Fitting a nanobody to integration host factor subunit alpha

A phenylalanine on a helix of integration host factor subunit alpha, from Buchnera aphidicola, lay at the center of the site studied here. It had other phenylalanines and leucines for neighbors, with charged residues around the edges. The binder was a nanobody of 119 residues, numbered sequentially along its chain, as was the target. Every complex described here was modeled, and every outcome is a prediction rather than a measurement.

The target sequence: MVLTKAEIAENLFEKLQLTKRDSKKFVEFFFEEMRNCLENGENVKLSGFGNFELKNKKERPGRNPKTGQNVLIKARRVVRFKAGQKLKKDIQRHLKYKK

The starting nanobody: QVQLVESGGGLVQPGGSLRLSCAASGSLYRGDILGWYRQAPGEQRESVASMLGSGPTVYADSVKGRFTISRDNAKNTVALQMNSLKPEDTAVYYCHAFRFGDEGDASYWGQGTQVTVSS

Backbone model:
Amino acid sequence: MVLTKAEIAENLFEKLQLTKRDSKKFVEFFFEEMRNCLENGENVKLSGFGNFELKNKKERPGRNPKTGQNVLIKARRVVRFKAGQKLKKDIQRHLKYKK
Amino acid sequence: QVQLVESGGGLVQPGGSLRLSCAASGSLYRGDILGWYRQAPGEQRESVASMLGSGPTVYADSVKGRFTISRDNAKNTVALQMNSLKPEDTAVYYCHAFRFGDEGDASYWGQGTQVTVSS
């Protein structure tokens, strides 16, 4: 089973006595704020969870894998998620066996 | 820890207006969900209006177009402007703050302020 934005909104619906429509608005707003922050060049830090960090990749030479010709790989900005220490510890809690 | 105190309730005629205010004794975070709830005698508490930080606002269908929730960061307050009041709006109104936390969610309630709409 995979957690979705819709399932997150249903949890808020139950906790806040809001409609599912209204809870969805709040969840969507949260993710839109994260998107806007990253678009503006700022990292997103979620305490107790992890960081979404922007990385600037420099322009560099590359090779077209189909033709073998040299091409220019454009400078680009990417985003990476780095889990925080609490999250790393929490996901190990149910791992009872090592082989 | 946040303590919430409501004010601005009272008696008003149908069609009148009131402005409720909620003062917080601790810091309200930008990520808090702030809201107003109400409870009439013998009924369950119901959501009236909520907002996420300074972002989207939501309203119960029965109050849309008449009530407006707002936040004043400088005063550390949350307000509910109530226009075109009806007798069915009579209730105790509660301020509420919901906070997601690293170690669990937290819910803070005020003591309530009475609103009575009657001739």

That central residue was the target's Phe26. In the starting model it was surrounded by the nanobody's Ile33 from CDR1 and Ser50, Leu52, Pro56 and Val58 from CDR2. In CDR3, Phe98 rested against the target's Lys15 and Leu16, and Phe100 against its Leu12. Each mutant was made from the best design up to that point, called the parent sequence, and compared with it. All mutations were in the nanobody.

L52R ranked far worse than the parent sequence. Leu52, in CDR2, had lain against the target's Phe26 and Phe29, and with arginine there the model could not place the nanobody with confidence. A charged group pressed against aromatic rings gives up water and finds little to replace it, which was probably the cost here.

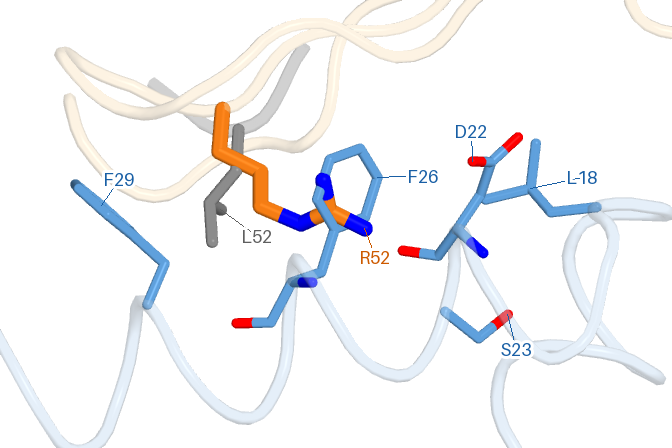
L52R laid onto the parent's pose near the target's Asp22, Phe26 and Phe29, with the old side chain in gray, the new one in orange and target residues in blue. Each close-up shows one of several predicted models, with close polar atoms joined by dashes; only those that persist from model to model count as bonds in the text.

R30S+V58T also ranked far worse, and no reliable complex emerged. Arg30, in CDR1, had made no lasting contact, while Val58 had leaned on the target's Asp22 and Phe26. Threonine is about the shape of valine but swaps a methyl for a hydroxyl, which may have suited the ring of Phe26 poorly. With both mutations made together, neither could be singled out.

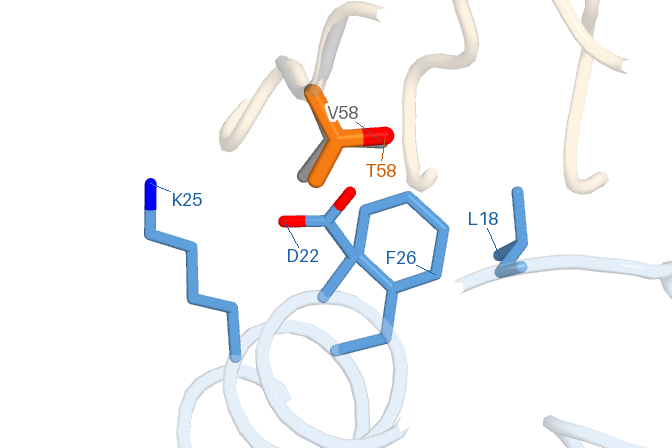
V58T laid onto the parent's pose, beside the target's Leu18, Asp22, Lys25 and Phe26.

With L52H, the ranking was again far worse. The leucine's contacts with the target's Phe26 and Phe29 gave way to an uncertain placement of the whole nanobody. Histidine can stack on aromatic rings, but it is rigid and polar, and this spot seemed to prefer a pliable, nonpolar side chain.

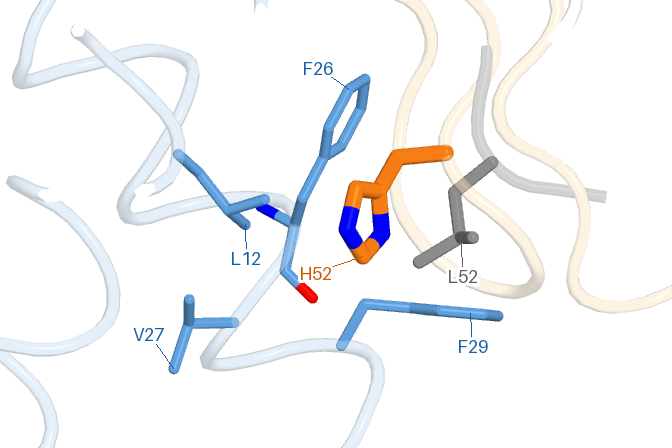
L52H laid onto the parent's pose, with the target's Leu12, Phe26, Val27 and Phe29.

G101Y ranked better and became the parent sequence. Gly101, in CDR3, had made no stable contact, whereas the tyrosine reached the target's Leu46 on a nearby strand. Elsewhere, the nanobody's Leu52 and Phe100 both gained the target's Phe30, and its Phe98 gained the target's Leu12. A salt bridge from framework Asp61 to the target's Arg21 disappeared. The broader hydrophobic contact apparently outweighed that loss.

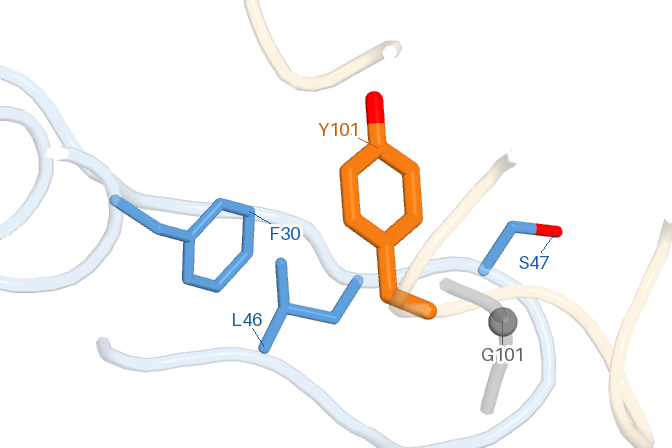
G101Y, with the old binder laid onto the new pose, near the target's Phe30, Leu46 and Ser47.

F100M ranked worse. Phe100 had sat against the target's Leu12 and Phe30, and methionine touched the same residues. The flat ring may have filled the space more snugly in this parent, but the contacts themselves did not account for the drop.

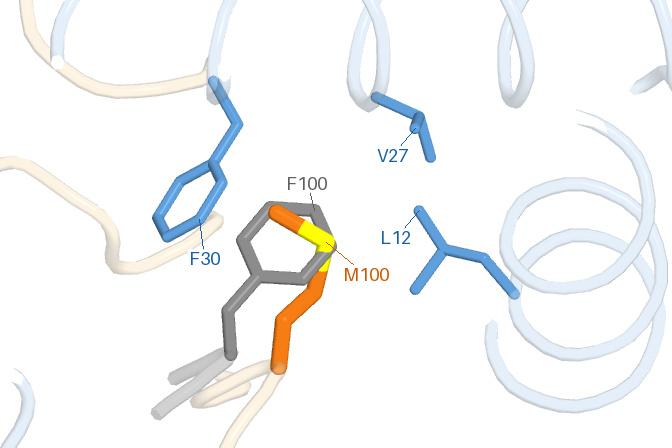
F100M beside the target's Leu12, Val27 and Phe30.

P56L came out far worse. In the parent sequence, Pro56 of CDR2 nestled against the target's Lys25, Phe26 and Phe29, while the mutant had no dependable docking position. Leucine is hydrophobic too, so greasiness alone was evidently not enough. Proline is compact and restrains the backbone, and either property could have been what the loop needed.

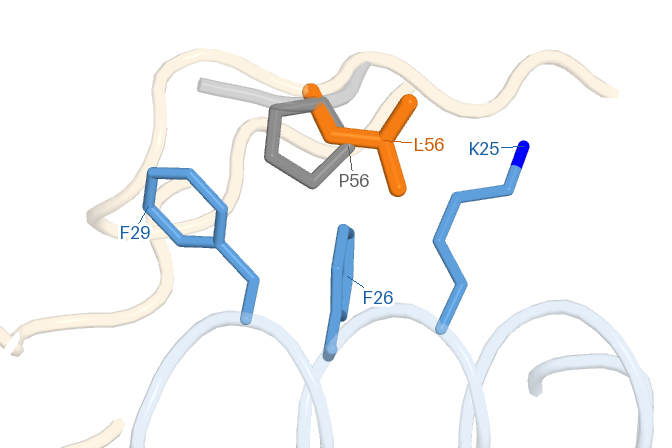
P56L laid onto the parent's pose, next to the target's Lys25, Phe26 and Phe29.

The F100Y mutant ranked worse. Where phenylalanine had touched the target's Leu12 and Phe30, tyrosine held no consistent contact. The nanobody's Leu52 also lost the target's Phe30, and its Phe98 lost the target's Leu12. The only chemical difference was a hydroxyl, which suggested that this nonpolar recess had no room or no hydrogen-bonding partner for it.

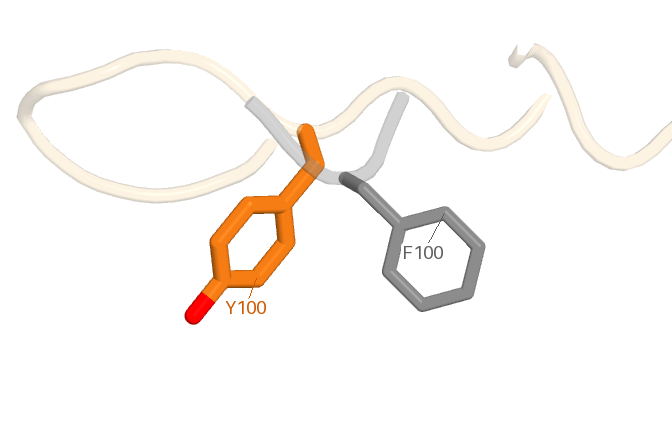
F100Y, with the old binder laid onto the new pose and no target residue close enough to draw.

V58K ranked far worse. Valine had covered the target's Asp22 and Phe26, and the lysine mutant could not be docked convincingly. Lysine might have paired with Asp22, but it also brought a long, charged side chain to the edge of Phe26, near the target's own Arg21 and Lys25. A small nonpolar residue seemed the better match.

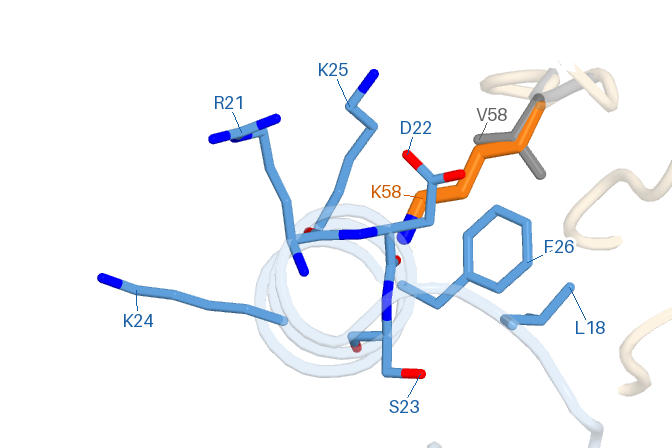
V58K laid onto the parent's pose, among target residues including Arg21, Asp22, Lys25 and Phe26.

D105E ranked about the same, and the parent sequence was kept. Asp105, in CDR3, had formed a salt bridge with the target's Lys15 in the starting design, but by now only grazed it. Glutamate made no persistent contact at all. With the charge preserved and so little contact at stake, the extra length appeared not to matter.

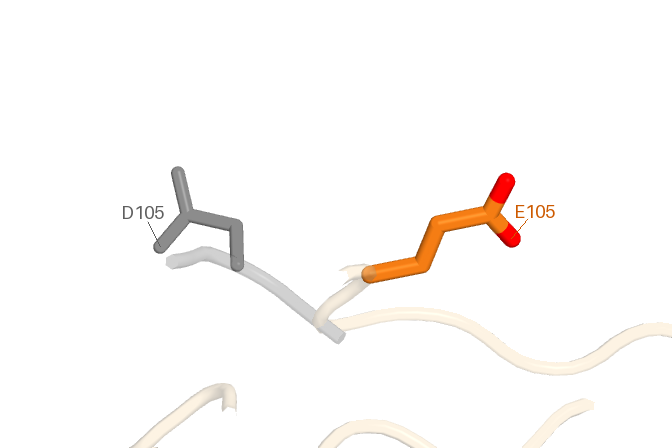
D105E, with the old binder laid onto the new pose and no target residue within drawing range.

L52M ranked better and was carried forward alongside G101Y. Methionine touched the target's Phe26, Phe29 and Phe30, just as leucine had, so no new partner explained the gain. Its longer, unbranched chain may have settled more closely among the rings, and its polarizable sulfur generally sits well against aromatic side chains.

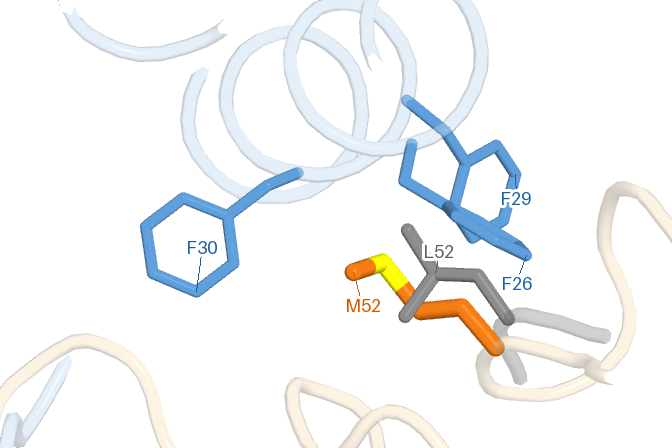
L52M with the target's Phe26, Phe29 and Phe30.

M52V ranked far worse than this new parent sequence. Valine still met the target's Phe26 and Phe29 but no longer reached Phe30, and the nanobody's Tyr101 came away from the target's Phe30 and Leu46. Being nonpolar was therefore not sufficient at position 52. A short, branched side chain probably left a gap, with effects that extended to CDR3.

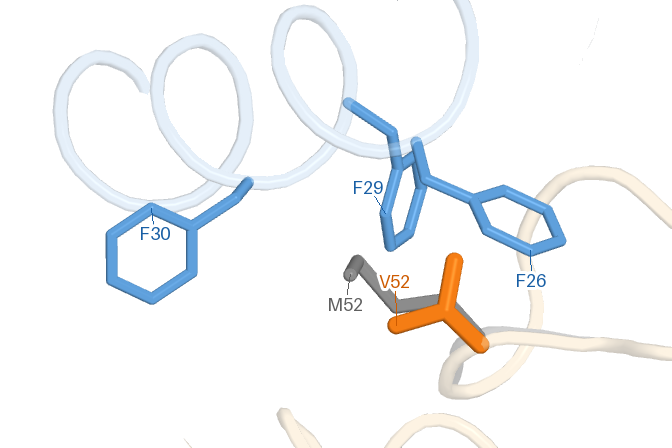
M52V facing the target's Phe26, Phe29 and Phe30.

F100M, now made with Met52 in place, ranked about level with the parent sequence and was not adopted. Phenylalanine had touched the target's Leu12, Val27 and Phe30, and methionine kept Leu12 and Phe30 while losing Val27. The same mutation had ranked worse alongside Leu52, so its cost seemed to depend on the surrounding residues. In neither setting did methionine improve on the ring.

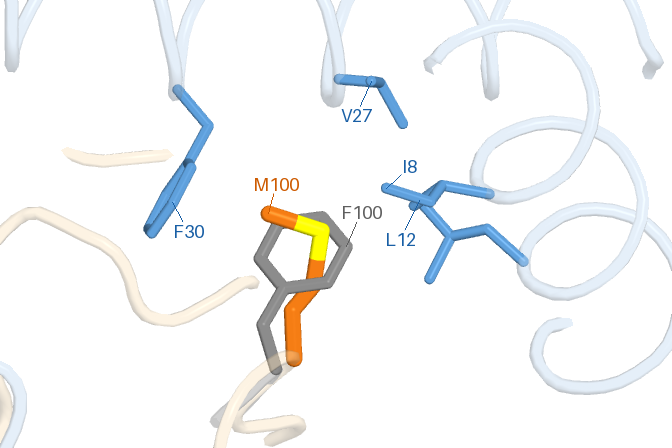
F100M near the target's Ile8, Leu12, Val27 and Phe30.

For M52E, the ranking was far worse. Methionine's contacts with the target's Phe26, Phe29 and Phe30 were replaced by a complex too uncertain to interpret. Glutamate has nearly the reach of methionine, but its carboxylate is costly to bury among aromatic rings. Together with the arginine and histidine mutants, this pointed to a position that rejected polar groups whatever their charge.

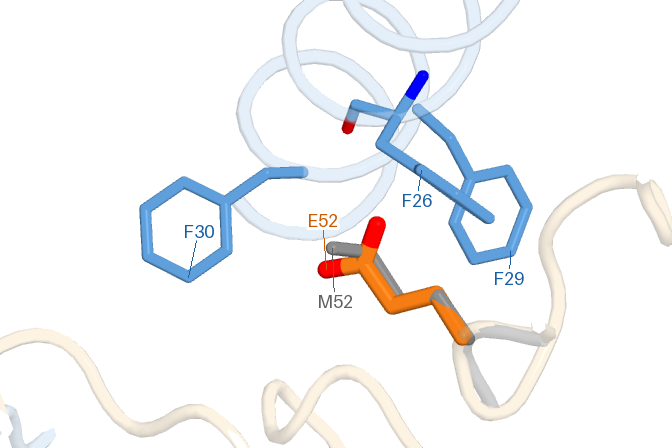
M52E laid onto the parent's pose, against the target's Phe26, Phe29 and Phe30.

G31A ranked worse. Gly31, in CDR1, had only brushed the target's Phe30, and alanine made no regular contact. More changed in CDR3, where Phe100 and Tyr101 both lost the target's Phe30 and Phe98 lost its Leu12. The added methyl may have crowded the neighboring loop, or ruled out a backbone shape that glycine allowed.

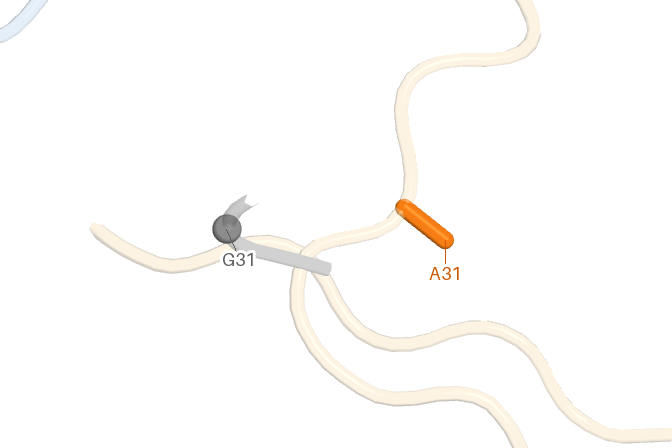
G31A, with the old binder laid onto the new pose and no target residue near enough to show.

G55N ranked worse as well. Glycine and asparagine at this CDR2 position each made only glancing contact with the target's Phe29, so the contacts offered no explanation. One possibility was that the turn leading into the nanobody's Pro56 benefited from glycine's flexibility.

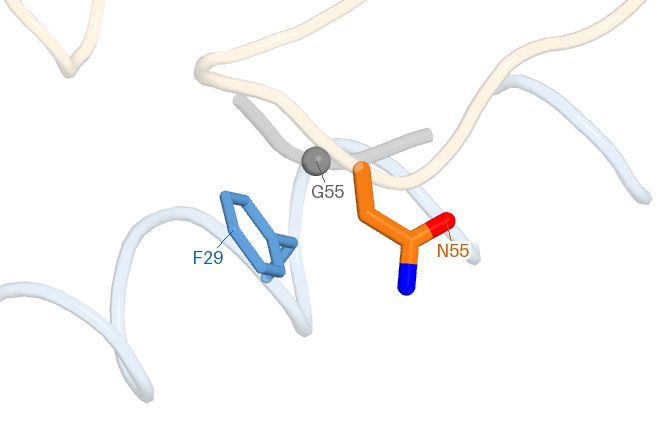
G55N next to the target's Phe29.

R30W+D102T ranked better and became the parent sequence. Arg30 had merely skimmed the target's Glu33 and Cys37, whereas tryptophan spread across Phe30, Glu33, Met34 and Leu46. In CDR3, Asp102 had been in faint contact with the target's Ser47, and threonine settled against Gly48. The nanobody's Tyr29 also gained the target's Ser47 and its Phe100 gained Ile8, although its Glu103 moved near the like-charged Asp90 of the target. The large indole plausibly helped by covering more hydrophobic surface, but neither mutation was tested alone, so the credit belonged to the pair.

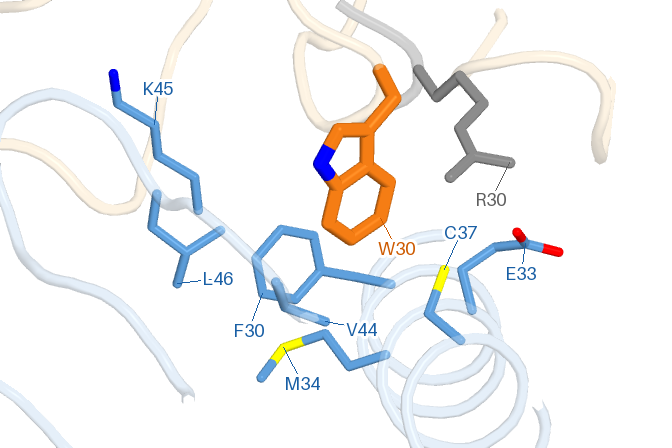
R30W with target residues including Phe30, Glu33, Met34 and Leu46.

M52V, repeated on the parent sequence carrying Trp30 and Thr102, ranked worse. Valine again kept the target's Phe26 and Phe29 and fell short of Phe30. The penalty was smaller than before, perhaps because the nanobody's Trp30 now offered another hold on Phe30 and Leu46, but methionine remained the better choice.

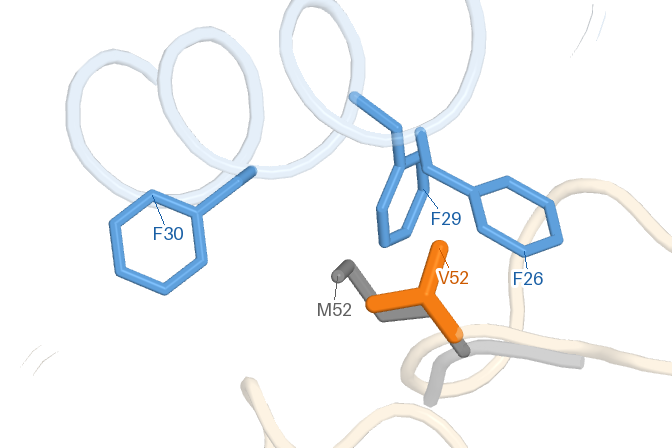
M52V beside the target's Phe26, Phe29 and Phe30.

The best design overall was R30W+L52M+G101Y+D102T. It ranked far better than the starting nanobody, and its predicted interface was moderately confident.

Its sequence: QVQLVESGGGLVQPGGSLRLSCAASGSLYWGDILGWYRQAPGEQRESVASMMGSGPTVYADSVKGRFTISRDNAKNTVALQMNSLKPEDTAVYYCHAFRFYTEGDASYWGQGTQVTVSS

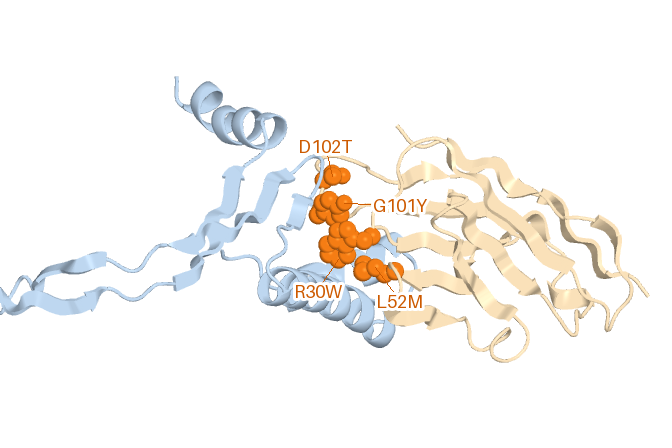
The whole final complex, with the target in pale blue, the binder in pale orange and the side chains that differ from the start as orange spheres.

What the predictions favored against this target was close, nonpolar coverage of its Phe26, Phe29 and Phe30, extended toward Leu12 and Leu16 on one side and Met34 and Leu46 on the other. Nanobody position 52 did best with methionine, long and flexible enough to meet all of those rings. Position 100 suited phenylalanine, with methionine a match in only one setting. Tyrosine at 101 added contact with the target's Leu46, and tryptophan at 30, paired with threonine at 102, widened the footprint. Compact Pro56 and Val58 were worth keeping, as were the glycines at 31 and 55. The nanobody's Ile33, Tyr37, Ser50 and Phe98 also lined the modeled interface, though they were never varied.

The models disfavored charged or polar side chains at 52, and one as short as valine, along with lysine at 58, leucine at 56 and a hydroxyl on the ring at 100. Salt bridges at the rim seemed to count for less: the best design had one from its Glu103 to the target's Lys86, but those of the starting design faded as the ranking rose. The predicted gains came with hydrophobic side chains sized to fit the target's aromatic patch and the surface beside it.